# Reviewing a minibinder against an archaeal CBS domain protein

The site on this archaeal CBS domain-containing protein poses a problem of mixed chemistry. Hydrophobic side chains on its helices lie beside acidic residues and glycine-containing loops, and a 75-residue minibinder has to accommodate them all. Every structure and outcome here comes from computation, and no affinity has been measured.

Target sequence: MRLAGVVKVLPTLDLNSTIEDVAKIFTSRGGDAVVVLENQMPVGMLSAFEVLEKIVEGANLDLAVKDLMNHNILIIDGDTNQKDAAEILLDHKHWMAVVTEKGGYKGVVTAGFLVKALI

Starting binder: MALSRDESRAASQAYIRSLLAEFGSFRRTGRFLNPSLTLEDAREIHRELRALRDSGRLTARAAREVYARHGRRRR

In silico complex, binder last:
Amino acid sequence: MRLAGVVKVLPTLDLNSTIEDVAKIFTSRGGDAVVVLENQMPVGMLSAFEVLEKIVEGANLDLAVKDLMNHNILIIDGDTNQKDAAEILLDHKHWMAVVTEKGGYKGVVTAGFLVKALI
Amino acid sequence: MALSRDESRAASQAYIRSLLAEFGSFRRTGRFLNPSLTLEDAREIHRELRALRDSGRLTARAAREVYARHGRRRR
Repeated sequence: MRLAGVVKVLPTLDLNSTIEDVAKIFTSRGGDAVVVLENQMPVGMLSAFEVLEKIVEGANLDLAVKDLMNHNILIIDGDTNQKDAAEILLDHKHWMAVVTEKGGYKGVVTAGFLVKALI
Repeated sequence: MALSRDESRAASQAYIRSLLAEFGSFRRTGRFLNPSLTLEDAREIHRELRALRDSGRLTARAAREVYARHGRRRR
């Protein structure tokens, strides 16, 4: 089965969105992470916990997400099968990958999900 | 069993989002959304949730217990 068929869609923001924008997404829409896009391409991620840490630390709420997001994201093409995707995640020691199709964001998958799908 | 653990960890994120909303309100207005919540208790809840997350033990049950220890009975 294609990886793109089993993704979970996380909310997205652009590079210049603020910490406050991200906090509002989490508090109004739920979820535990957002994907940061530049021109439809994923360039980073930010978790609810990371936003909480910054707010507790007293960070300026107007700080842009590009300045605090996790740049170390694994991107896998959506036409990849689930077994190969699981191996890529393990080889890169990532628990989550961002999935793209035709150069655009499609969703995310986790190592835990992919292992369950293969067993 | 594996689905139960994953679901519990996902459900724990509601507690993280709740604390995020509280600190966000405090930063904007000087007040928590829950008027019985003190800054001392909010900081303790944060510290304990962080410790649980860092050790891989942040589940919905564990988060709920943290809130119970620091909850409304202490204001």

Each candidate carries one or two swaps in the binder and is compared with the incumbent, the best design up to that point.

## 1. Q13N

Binder Q13, in helix 1, rests against the target's loop residue D32. Shortening it to asparagine is predicted to leave binding about the same. N13 adds a hydrogen bond to target D32, but the pose shifts and no net benefit emerges. The starting design stays.

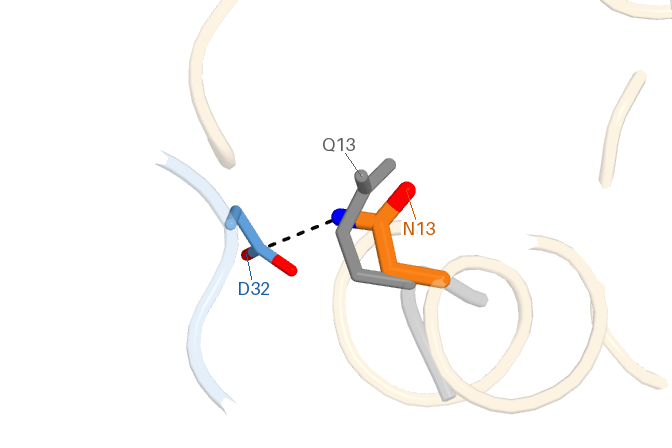
Q13N beside target D32, with the old side chain in gray, the new one in orange and target residues in blue. Here and below, any dashes link polar atoms that lie close in one sampled model; a bond that most other predictions lack is treated as absent in the text.

## 2. L58A

Binder L58 sits in a loop and only grazes target F49. For the swap to alanine, the computed call is strongly unfavorable. A58 has no lasting target contact, and binder R27 loses its hydrogen bond to the backbone of target G58. So light a contact hardly explains the penalty; leucine may also support the binder's own shape.

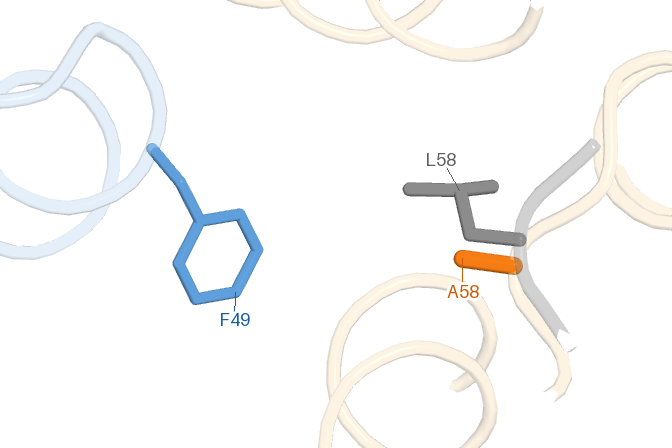
L58A with target F49.

## 3. R27H/R28M

In helix 1, binder R27 hydrogen-bonds to the backbone of target I55, G58 and A59 and lies against G58 and L61, while binder R28 brushes target E20 and L61. The prediction for the pair is sharply reduced binding, with no reliable placement on the target. Histidine probably cannot match arginine's reach and multiple hydrogen-bond donors, but neither swap is tested alone.

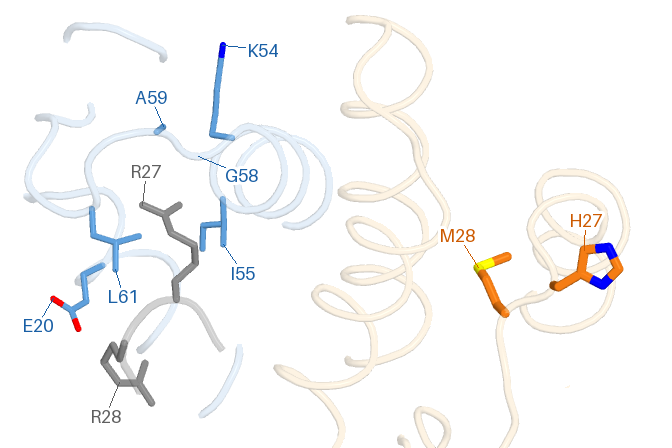
R27H/R28M laid onto the earlier design's pose, with target E20, K54, I55, G58, A59 and L61.

## 4. F23R

Binder F23, in helix 1, covers target L52 and V56. Compared with the incumbent, arginine here is predicted to cut affinity severely. The candidate finds no convincing pose, plausibly because it puts a charge against hydrocarbon side chains that cannot compensate for the water it must shed.

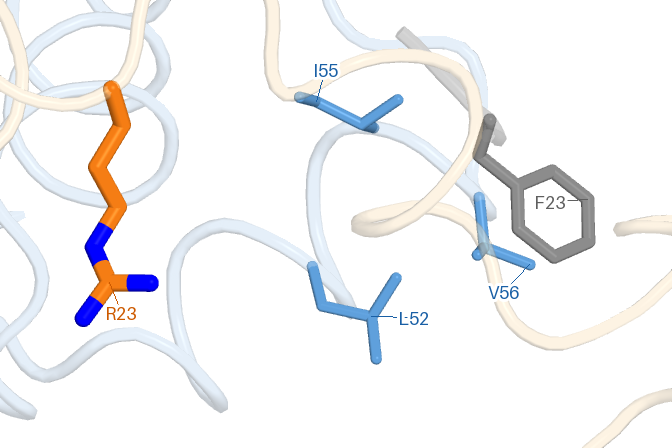
F23R laid onto the earlier design's pose, with target L52, I55 and V56.

## 5. H46Y

Binder H46, in helix 2, touches target L52 and V56 and hydrogen-bonds to target E53. Tyrosine strengthens the modelled interaction. Y46 gives up that bond but spreads over target F49, L52, E53 and V56. Binder L58 also settles against target F49, while binder R27 loses its bond to target G58. Broader coverage by the larger ring likely outweighs the lost bonds, and H46Y enters the incumbent.

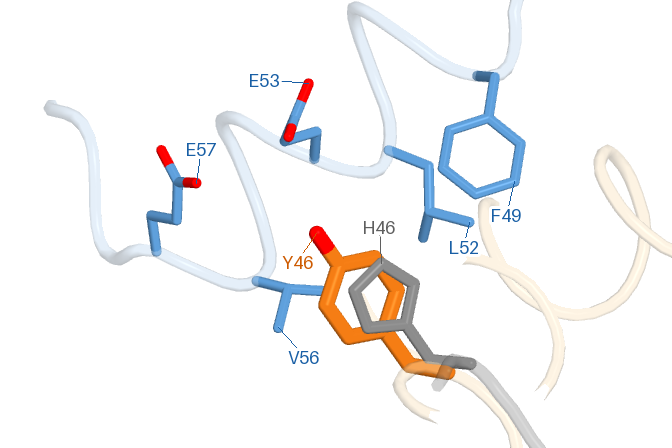
H46Y with target F49, L52, E53, V56 and E57.

## 6. Q13M

This swap replaces the binder glutamine beside target D32 with methionine. Per the model, it probably does not alter affinity. M13 keeps the contact, and binder R17 gains a salt bridge to target D32. Position 13 apparently does not need a polar tip. The incumbent retains glutamine.

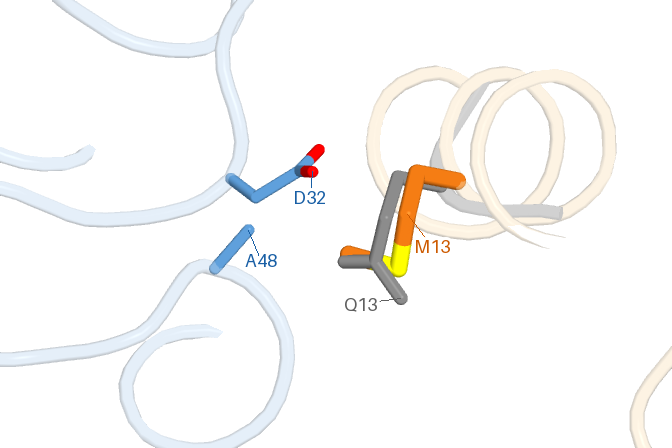
Q13M with target D32 and A48.

## 7. I16V

Binder I16, in helix 1, meets target A48 and F49. Trimming it to valine improves predicted binding. V16 touches the same residues, so the contacts do not explain the gain, though a smaller side chain might let the helix seat more comfortably. I16V joins H46Y in the incumbent.

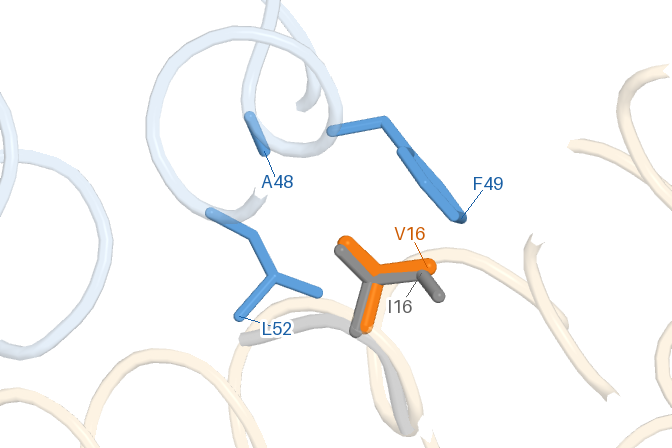
I16V with target A48, F49 and L52.

## 8. Q13R

Here binder Q13, still against target D32, becomes arginine. The computed verdict is unfavorable, even though R13 keeps the contact and adds a salt bridge. Binder R17 already pairs with that aspartate in the incumbent, so a second positive charge may crowd it in a way that neutral side chains would not.

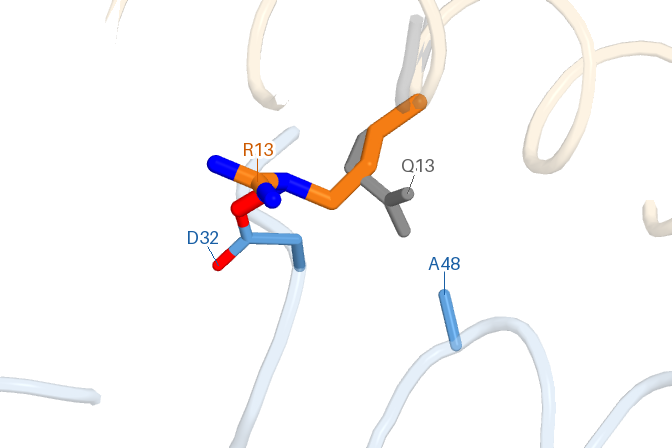
Q13R with target D32 and A48.

## 9. L20F/L49P

Binder L20, in helix 1, nestles among target A23, F26, T27, V51 and L52, and binder L49, in helix 2, touches target F49. Together the swaps bring a steep fall in predicted binding, and no trustworthy pose remains. Phenylalanine may overfill the space, and proline may disrupt helix 2. Either could be responsible.

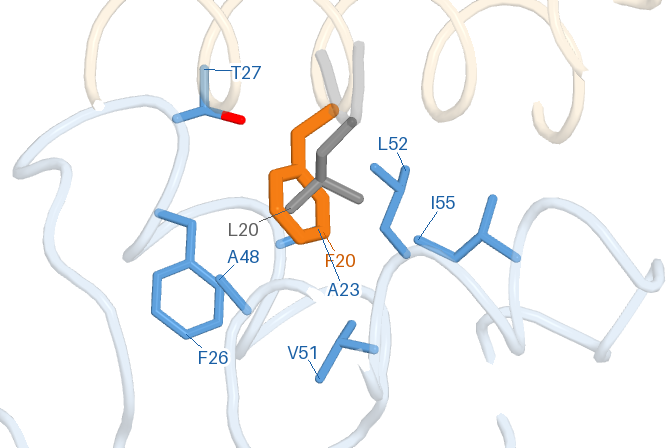
L20F with target A23, F26, T27, A48, V51, L52 and I55.

## 10. R17L

Binder R17, in helix 1, lies along target F26, G30 and G31, hydrogen-bonds to the G31 backbone and forms a salt bridge with D32. Leucine is predicted to lower affinity relative to the incumbent. L17 keeps only target F26 and G30. Binder Q13 leaves target D32 to take over the backbone bond, but nothing replaces the charge pair, a likely source of the loss.

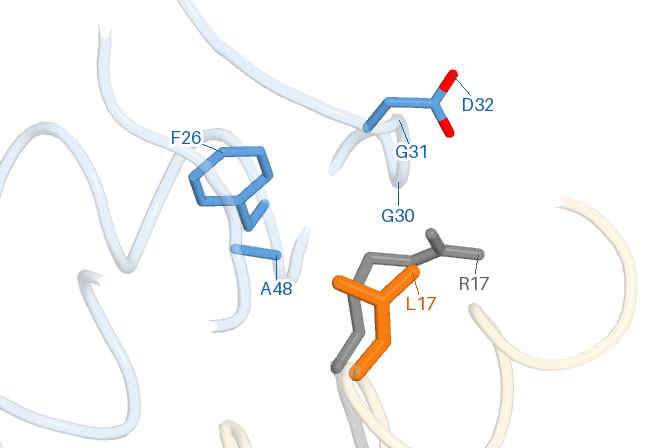
R17L with target F26, G30, G31, D32 and A48.

## 11. Y46V

Binder Y46 spans target F49, L52, E53 and V56. Valine greatly weakens the modelled interaction. V46 reaches only target L52 and V56, and binder L20 trades target A23 for A48. Hydrophobicity alone seems insufficient: histidine and tyrosine both extend to target E53, and valine, which is also a poor helix former, falls short.

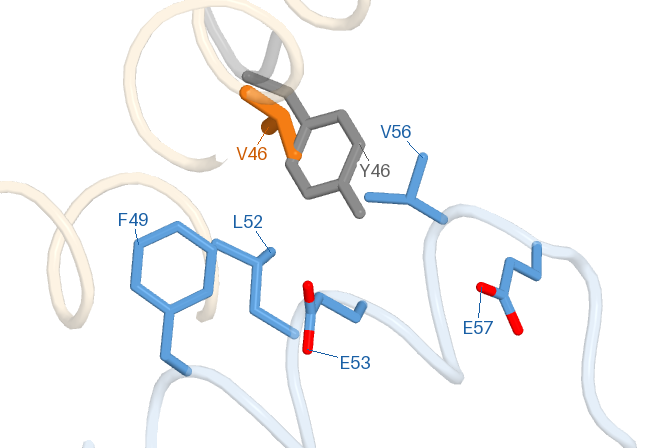
Y46V with target F49, L52, E53, V56 and E57.

## 12. A21K/R53Q

Binder A21, in helix 1, touches target T27. Binder R53, in helix 2, leans on target F49 and pairs with E53. The model suggests that this double swap lowers affinity. K21 and Q53 still touch target T27 and F49, respectively, and the salt bridge to target E53 passes to binder R50. That substitute may be poorer, or lysine may fit badly; the effects cannot be separated.

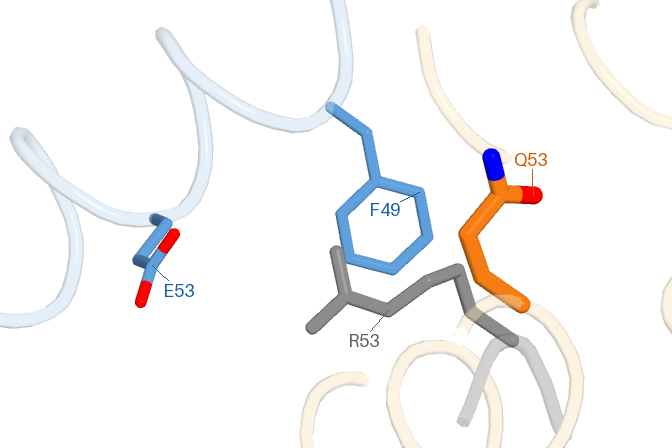
R53Q with target F49 and E53.

## 13. L58Y

Binder L58 now lies against target F49. Enlarging it to tyrosine impairs predicted binding. Y58 keeps the contact, but binder Y46 loses target F49, binder R17 eases away from target G31, and binder R5 approaches the like-charged target K116. With alanine also faring badly, this position seems to suit leucine's intermediate size.

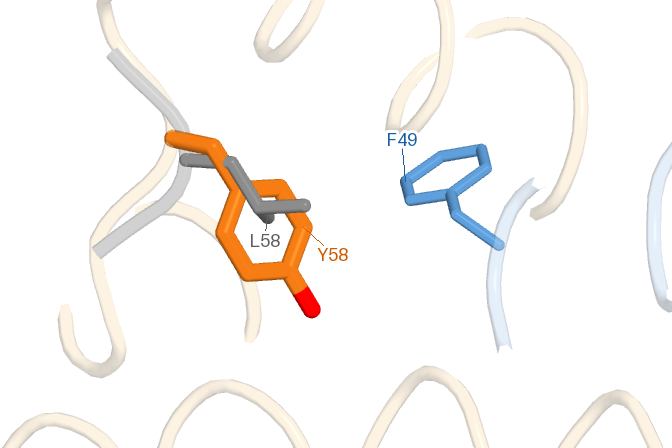
L58Y with target F49.

## 14. Q13M/G24F

Binder Q13 adjoins target D32, while binder G24, also in helix 1, makes only glancing contact with target I55. The computed call on the pair is favorable. M13 stays on target D32, and F24 covers target E20, A23, K24 and I55. Binder F23 gains contact with target L52, while binder L20 loses target A23 and binder Y46 loses target F49.

Since Q13M alone was neutral on an earlier incumbent, G24F probably supplies the gain by covering surface that glycine left open. Both swaps are carried forward.

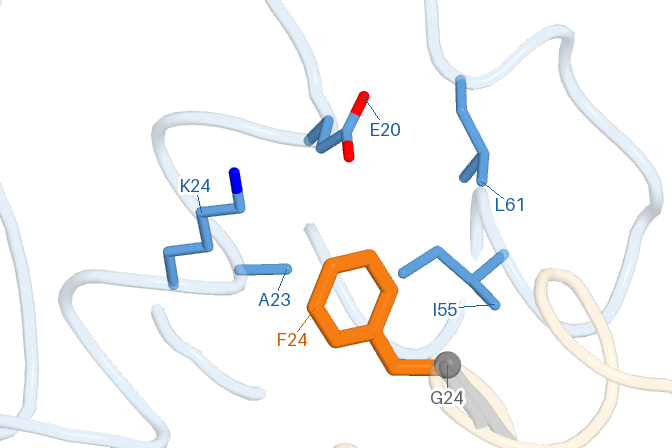
G24F with target E20, A23, K24, I55 and L61.

## 15. R17W

Binder R17 still engages target F26 and the loop from G30 to D32. With tryptophan, the prediction is reduced binding. W17 keeps both target glycines and the G31 backbone bond but loses F26 and the D32 salt bridge, while binder Y46 regains target F49. Leucine also forfeits that bridge, which suggests the charge matters.

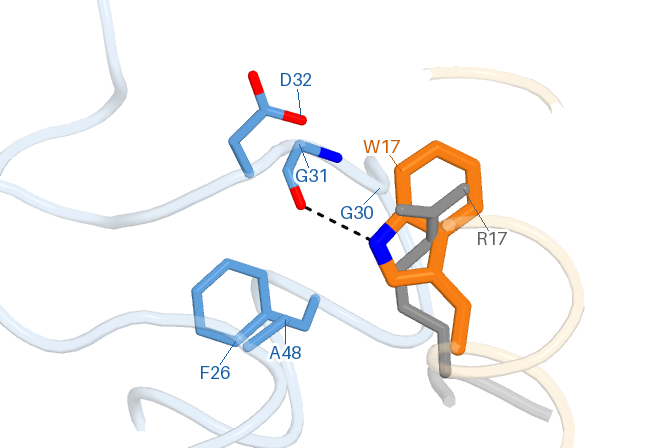
R17W with target F26, G30, G31, D32 and A48.

## 16. L19A

Binder L19, in helix 1, touches target L52. Alanine is predicted to roughly preserve the incumbent's affinity. A19 still reaches that residue, which binder L20, F23 and Y46 also cover, so the extra bulk may be redundant. The incumbent keeps leucine.

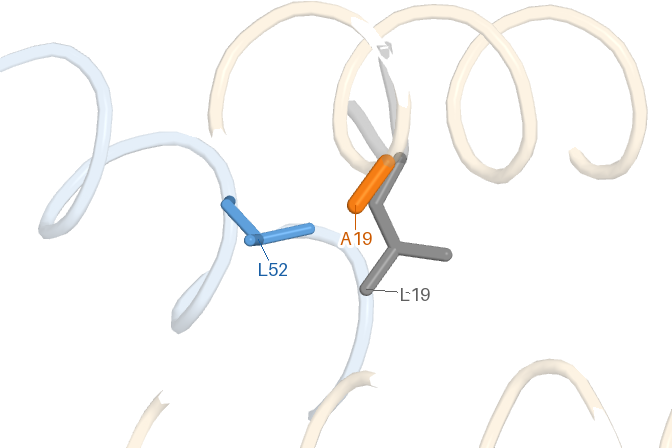
L19A with target L52.

## 17. F26Y

Binder F26, in helix 1, has no persistent contact with the target. Tyrosine leaves the modelled interaction essentially unchanged. Y26 makes no stable contact either, so its hydroxyl presumably has nothing on the target to engage. The swap is not kept.

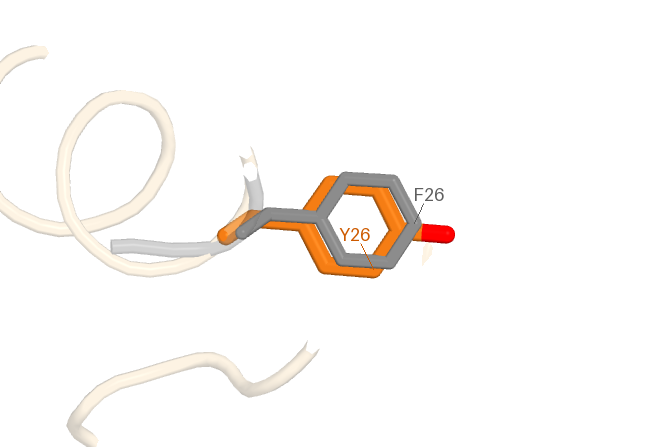
F26Y, with no target residue close enough to be drawn.

## What this target wants

The best design is candidate 14, carrying Q13M/I16V/G24F/H46Y. It is predicted to bind much better than the starting design, with a confidently modelled interface.

Final binder: MALSRDESRAASMAYVRSLLAEFFSFRRTGRFLNPSLTLEDAREIYRELRALRDSGRLTARAAREVYARHGRRRR

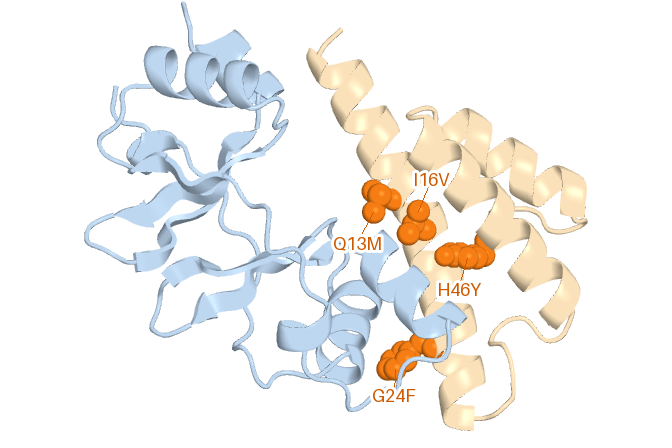
The final complex, with the target in pale blue, the binder in pale orange and side chains that differ from the start as orange spheres.

The predictions favor a fitted hydrophobic center. Binder V16 meets target A48 and F49, and binder L20 sits against target F26, V51 and L52. Aromatic rings at binder positions 23 and 46 cover target L52 and V56, with another at 24 extending coverage toward target A23 and I55. Binder L49 and L58 meet target F49, and leucine does better at 58 than the smaller or larger alternative tried.

Around that center, the predictions favor keeping arginines with specific partners. The evidence is clearest for binder R17 with target G31 and D32. Binder R27 with the target backbone at I55 and A59, R28 with target E20, and R53 with target E53 also look useful, but were changed only in double swaps. Binder position 13 accepts the neutral residues tried, 19 tolerates alanine, and 26 tolerates tyrosine.

The modelled results argue against arginine at binder positions 13 or 23, valine at 46, and uncharged replacements at 17. Extra bulk at 20 and proline in helix 2 are suspect, though tested only together. A new hydrogen bond or salt bridge does not by itself ensure better predicted binding; the gains appear to come from matching side-chain size to the target's surface.